# Reading a minibinder's interface with cytochrome b-c1 complex subunit 7

How does a small protein hold on to a helical surface made largely of leucine, isoleucine, alanine and aromatic rings? Such side chains offer few hydrogen bonds, and a helix already uses most of its own backbone groups. This is the problem that cytochrome b-c1 complex subunit 7, from a fungus of uncertain classification, poses to our 65-residue minibinder. All structures here are predicted, and every verdict on binding is computed from them rather than measured.

The target sequence: MSLANYIKSSSFLKKIFVPLGNAYANAAGYRKLGLRYDDIIAEESDVVREALRRLSEKEAYDRAYRLRVAMQCSLSHTELPKEKWTKPEDDIRYLQPIIDEVEREVAERAHFDSLKPTRN

The starting binder: SPPTFTVVFPFPDPDDAPARRFARLVYRQVRRTAAADPDIDSVEVRFRIRREGDDTYLTVTIVYN

Backbone model:
């Protein structure tokens, strides 16, 4: 279960974590490495892996490029020049909508299977 | 047993200072939000920091009511 979906389902947790989004971005410093928030989502779930498979060739290439640049910065213990930092308006949630769609498909399939309209 | 929520925040930095700073912000926000919510009787927040390679992971555990 992704962090974003869990937060969406609880108003108490939303009140805690939604206001902290920019503070997390600043503290984690991923924008200073040219990364987007969606670049660092853990790839351990089947949903996230499927969402990644659905990226266009361009989106997948651009993601791989951003990850390569960030790795180079980490290895040399540097940050990008400030003009190359990810701007907030460029921190596009490109993967989250696909994750949400995959989750809807999984939920729809589970609901359909629970109805048992024609089986046994 | 009371509801428990656990979330992990990745920090692409082997130094845990950024994770510690964010944890303090989370702590303040949890306390503020719980104090403003009459349906919340009690809240406890716990932090665990672990390092893996070049990354640091902050685990936040919130137990409430």
């Amino acid at each position: 279960m992704s962090l974003a979906n869990y937060i969406k389902s609880s108003s108490f947790l939303k009140k805690i974590f939604v206001p902290l989004g920019n503070a997390y971005a600043n503290a984690a410093g991923y924008r200073k490495l040219g990364l987007r928030y969606d670049d660092i989502i853990a790839e351990e779930s089947d949903v996230v892996r499927e969402a990644l498979r659905r990226l266009s060739e361009k989106e997948a290439y651009d993601r791989a490029y951003r990850l390569r640049v960030a790795m180079q910065c980490s290895l040399s213990h540097t940050e990008l020049p400030k003009e190359k930092w990810t701007k907030p308006e460029d921190d596009i949630r490109y993967l989250q909508p696909i994750i949400d769609e995959v989750e809807r498909e999984v939920a729809e399939r589970a609901h359909f299977d629970s109805l048992k309209p024609t089986r046994n | 047993s009371p509801p428990t929520f656990t979330v992990v925040f990745p920090f692409p930095d082997p130094d845990d200072a950024p994770a510690r700073r964010f944890a303090r912000l989370v702590y303040r926000q949890v306390r503020r939000t719980a104090a403003a919510d009459p349906d919340i009787d009690s809240v406890e927040v716990r932090f665990r920091i672990r390092r893996e390679g070049d990354d640091t992971y902050l685990t936040v555990t919130i137990v409430y009511n």

Each mutant is made from the working design, the best so far, and is compared with it. Swaps always refer to the binder.

## Around the target's aromatic rings

Binder A34, in the helix, and binder I40, in a loop, both rest against target F12. Should A34V/I40D be considered a downgrade? Yes, a large predicted downgrade, and no reliable arrangement of the complex emerges. A charge beside the ring may be costly, or valine may crowd it, but we cannot separate the two swaps.

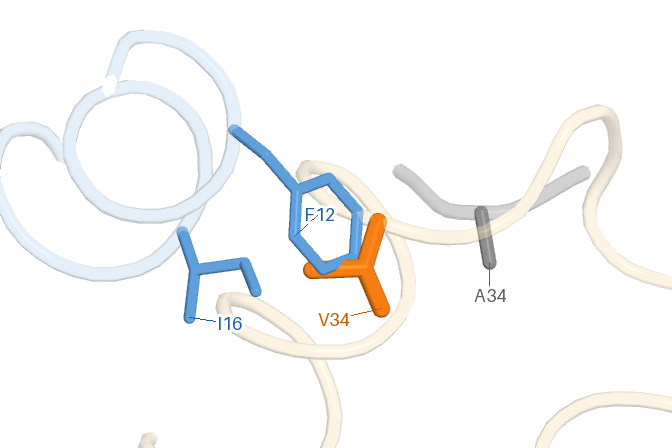
A34V laid onto the earlier pose near target F12 and I16, with the old side chain gray, the new one orange and target residues blue. These views use one predicted model apiece and draw its polar contacts as dashes; only those that persist from model to model count as bonds in the text.

On the binder's third strand, I62 meets target F17 and Y64 meets target F12. Does I62Q/Y64F lose affinity? Yes, much of the predicted affinity is lost, and the binder's placement becomes uncertain. Y64F removes only a hydroxyl, so the likelier culprit is the polar glutamine facing F17.

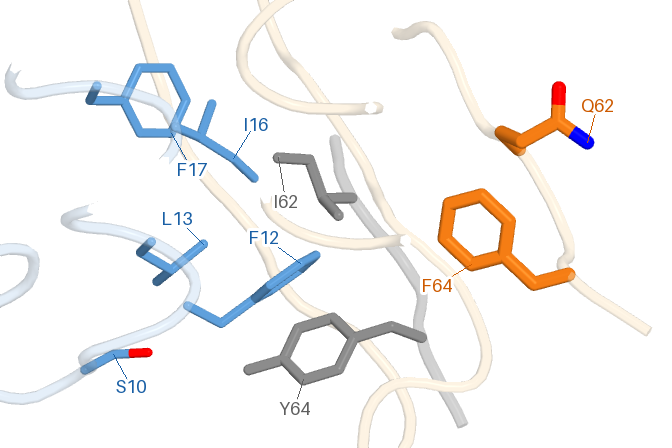
I62Q/Y64F overlaid on the earlier pose, near target F12, L13, I16 and F17.

Binder F9, on the first strand, lies against target F17 and Y24. Does F9N improve recognition? No, modelled recognition is far worse, with no dependable pose. This lone swap suggests that a small amide cannot replace a broad nonpolar face that touches both rings.

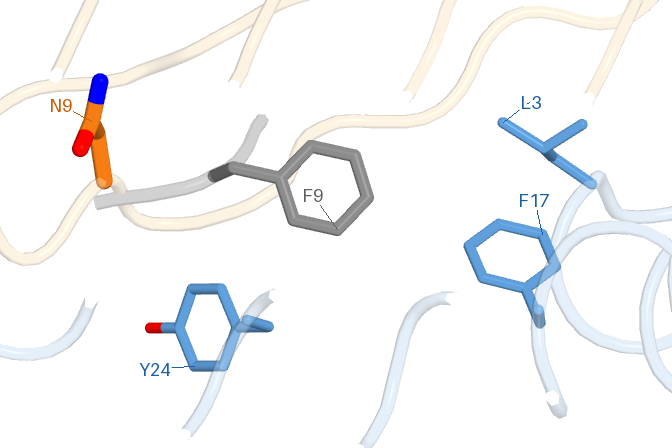
F9N with target L3, F17 and Y24.

## The binder's helix and neighbouring strands

Binder Q29 hydrogen-bonds to the backbone of target K15 and touches I16 and L20. Is Q29R a step down? No, it is predicted to be a lateral move, and glutamine stays. Arginine keeps those contacts and also reaches target P19, which apparently adds little.

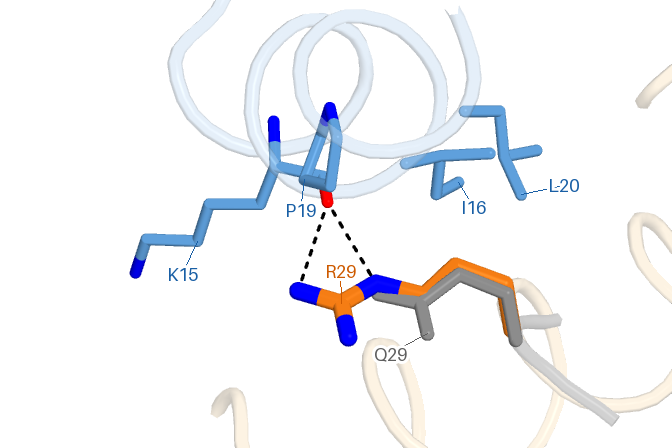
Q29R with target K15, I16, P19 and L20.

Binder L25 only grazes target L20 and A23, while I62 sits against target F17. Does L25F/I62S cost affinity? Yes, the computed loss is large, and the complex cannot be placed with confidence. Another polar replacement at position 62 points to a need for hydrophobic cover on F17, though the bulkier F25 may share the blame.

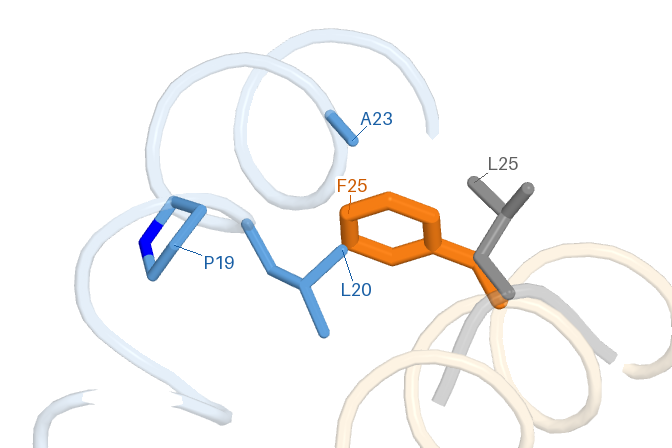
L25F overlaid on the earlier pose, near target P19, L20 and A23.

Binder V7 contacts target L3 and F17, and binder V26 contacts target L20. Does V7F/V26I recognize the target better? No, predicted recognition is about the same, and neither swap is kept. F7 touches target L13 and F17, and I26 touches F17 and L20. Binder V43 gains target F12 while binder F5 leaves F17, so the added bulk may merely redistribute the packing.

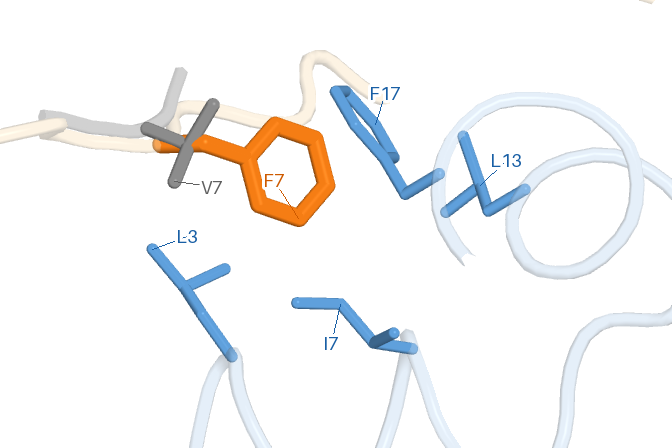
V7F with target L3, I7, L13 and F17.

Return to binder Y64, which leans on target F12. Should we count Y64I as a downgrade? No, the prediction is essentially level. Isoleucine still meets F12, although binder F5 loses target F17. Position 64 seems not to require a ring.

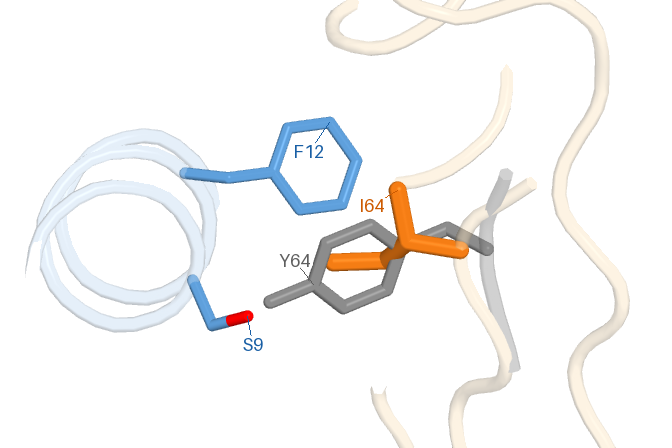
Y64I near target S9 and F12, with the old binder laid onto the new pose.

V7A/Y64N shrinks the binder side chains that touch target L3 and F17, and target F12, respectively. Is affinity lost? No, predicted affinity is preserved, and the starting sequence remains the working design. Neither new residue holds a steady contact, while binder V43 picks up F12, perhaps compensating. This tolerance strengthens our earlier suspicion of I62Q.

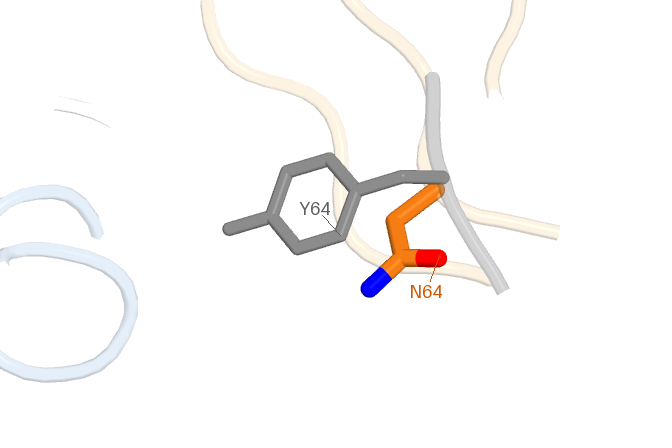
Y64N, with the old binder laid onto the new pose and no target residue near enough to draw.

## The first strand and its loop

Binder P12 touches target A28 and L33, while its neighbour D13 has no lasting partner. Does P12I/D13N improve recognition? Yes, modelled recognition improves, and both swaps enter the working design.

I12 forms a backbone-to-backbone hydrogen bond with target A28 and nestles against Y30 and L33. N13 brushes target A27, A28 and G29, and binder P18 gains A27. Unlike proline, isoleucine has a backbone NH to donate, a plausible source of the gain, although removing the charge at 13 may also help.

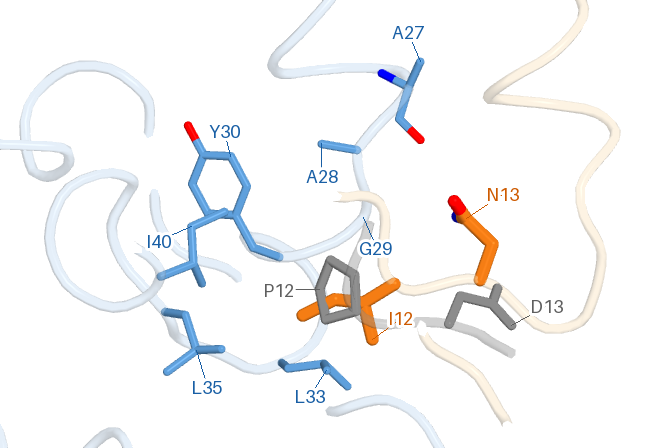
P12I/D13N with target A27, A28, G29, Y30 and L33.

In this working design, binder V7 scarcely reaches target F17. Is V7P a downgrade? No, it is computed to be a sideways step, and valine stays. Proline touches target L3 instead. It often disrupts strands, but this position appears forgiving.

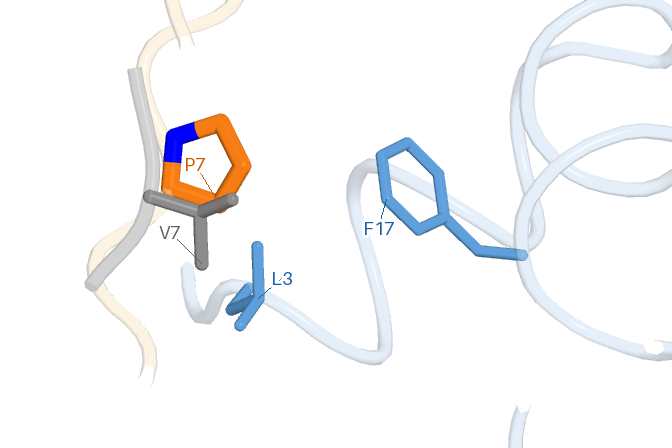
V7P with target L3 and F17.

Binder P14 makes no steady contact, while Q29 still bonds to the backbone of target K15 and touches I16 and L20. Does P14Q/Q29R lose affinity? No, it gains predicted affinity, and both swaps are carried forward.

Q14 meets target G29, and binder N13 now bonds to the backbone of target T78. R29 keeps the K15 bond and touches I16 and P19. Since Q29R alone is neutral in the starting design, the loop is the likelier source, but P14Q is never tested alone.

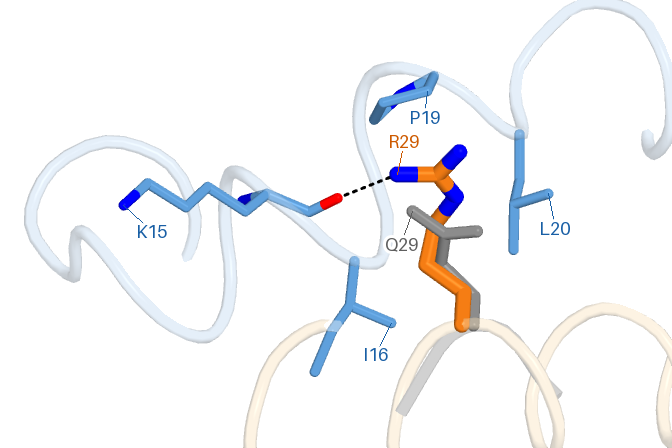
Q29R with target K15, I16, P19 and L20.

Binder F5 now lies among target L3, Y6, I7, L13 and F17. Does F5Y sharpen recognition? No, predicted recognition is unaffected, so phenylalanine stays. Tyrosine retains only L13 and F17, and the contacts of binder V7 with L3 and N13 with T78 disappear. Gains elsewhere may offset this: binder P10 meets target I40, and binder D39 touches target K8 and forms a backbone hydrogen bond with it.

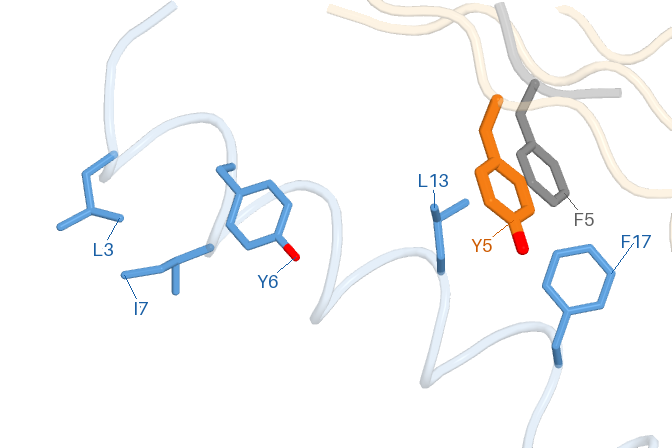
F5Y with target L3, Y6, I7, L13 and F17.

## The helix face and the second strand

Binder T33 sits against target F12, K15 and I16. Would T33V be a step backward? No, it is a lateral move in the prediction, and is not adopted. The similarly shaped valine keeps the same partners, suggesting that the hydroxyl matters little. Elsewhere, binder Y64 gains target S9, F5 loses target L3 and Y6, and V7 loses L3.

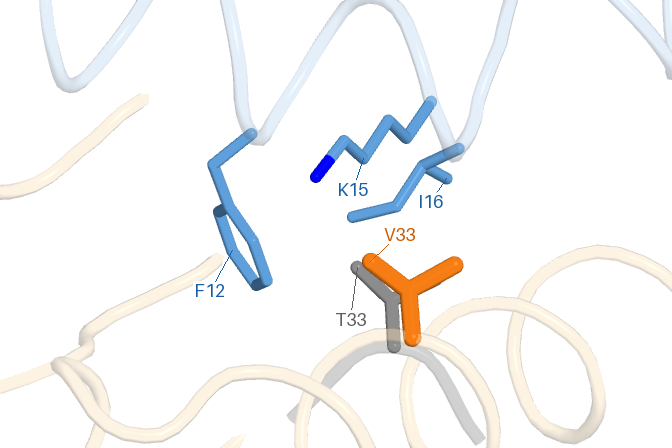
T33V with target F12, K15 and I16.

Binder V26 now touches target F17 and L20. Does V26I on its own give up affinity? No, computed affinity rises, and I26 joins the working design. It contacts F17 but no longer L20, binder Y64 gains target L13, and binder N13 loses its bond to target T78.

The extra carbon may improve the fit, though these contacts do not clearly explain the gain. Recall that V7F/V26I is neutral in the starting design, so the benefit seems to depend on the surrounding residues.

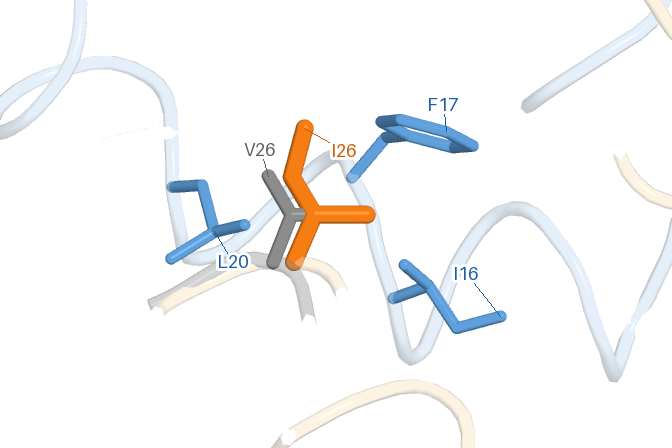
V26I with target I16, F17 and L20.

Binder R46, on the second strand, has no persistent contact with the target. Does R46T aid recognition? No, modelled recognition is unchanged, and arginine stays. Threonine makes no steady contact either, presumably because the position lies outside the interface.

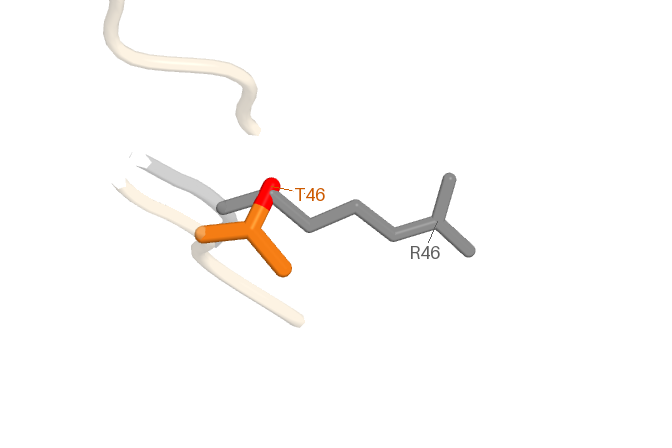
R46T, with no target residue near enough to draw.

## Where the binder's helix and loop flank the target

Binder P10 makes a backbone hydrogen bond to target Y24 and touches target I40, while binder F22 covers target L20, A23 and Y24. Should P10K/F22Y be considered a downgrade? Yes, it is predicted to be worse.

K10 keeps the bond but loses I40, and Y22 keeps the same partners. Binder F5 loses target L3, Y6 and I7, although I12 gains target L33, and L25 and I26 gain target L20. Lost proline packing or a hydroxyl in nonpolar surroundings could each be responsible.

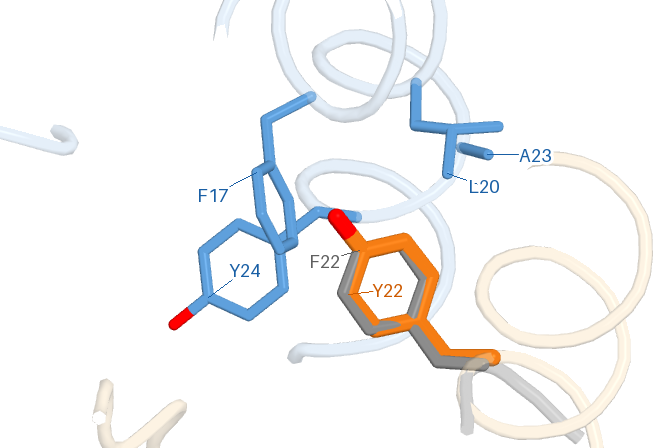
F22Y with target F17, L20, A23 and Y24.

F22W/V30A enlarges that same ring over target L20, A23 and Y24, and trims the valine on target I16. Does affinity fall? Yes, predicted affinity falls sharply. Both new residues keep their partners, but binder F5 loses target L3 and I7, and V7 loses L3. Altered bulk along the helix may shift how the binder sits, though neither swap can be singled out.

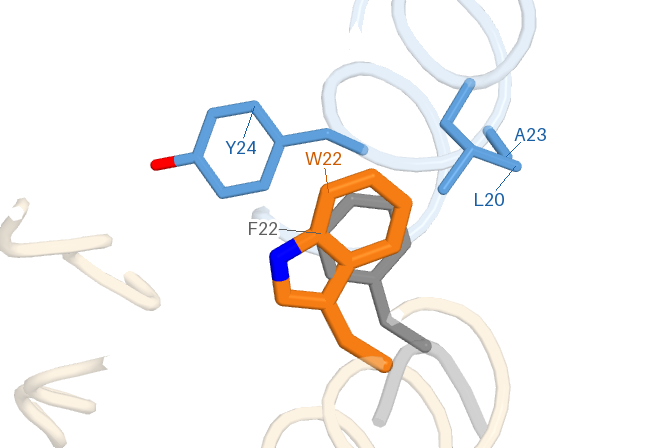
F22W with target L20, A23 and Y24.

Binder I12 bonds to the backbone of target A28 and now touches target Y30 and I40. Binder R29 bonds to the backbone of target K15 and lies along I16, P19 and L20. Does I12T/R29M improve recognition? No, computed recognition worsens greatly.

T12 keeps the A28 bond and Y30 contact and adds hydrogen bonds to the backbone of A28, G29 and Y30, but leaves I40. M29 keeps the packing without the K15 bond. Binder N13, Q14 and D54 gain hydrogen bonds to target A27, H77 and S74, respectively, while Q14 leaves G29. New hydrogen bonds must displace water, so they may not repay what is lost at position 12, position 29 or both.

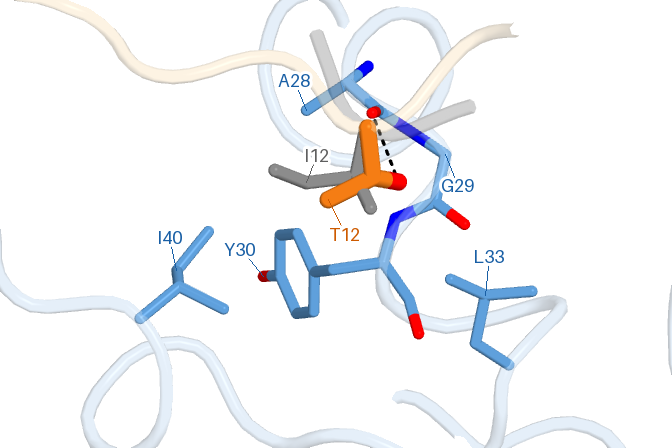
I12T with target A28, G29, Y30, L33 and I40.

## The whole interface

The best design carries P12I/D13N/P14Q/V26I/Q29R. It is predicted to bind far better than the start, with a confidently modelled interface.

Its sequence: SPPTFTVVFPFINQDDAPARRFARLIYRRVRRTAAADPDIDSVEVRFRIRREGDDTYLTVTIVYN

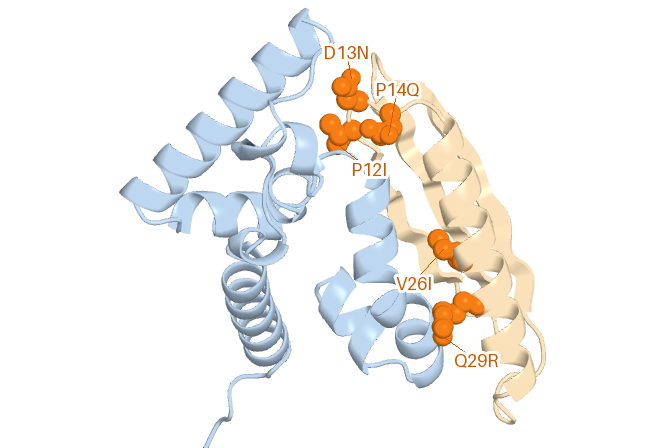
The final complex, with the target pale blue, the binder pale orange and side chains that differ from the start as orange spheres.

What, then, does this target want? The predictions favor hydrophobic cover for its aromatic rings: binder F9 against target F17 and Y24, binder I26 and I62 against F17, and binder A34 and I40 against F12. They also favor retaining binder P10, F22 and V30. Among these positions, only 9 and 26 are tested by lone swaps.

Around that core, the predictions favor residues that pack while bonding to the target's backbone: a hydrophobic, non-proline residue at binder position 12, followed by N13 and Q14, and a long hydrogen-bond donor such as arginine or glutamine at 29. Binder positions 5, 7, 33, 46 and 64 tolerate some variation.

The clearest thing to avoid is a small polar residue at binder position 9. With the caution that paired swaps require, the predictions also discourage polar residues at 62, a charge at 40, larger rings at 22, a smaller side chain at 30, and giving up isoleucine at 12 together with the donor at 29.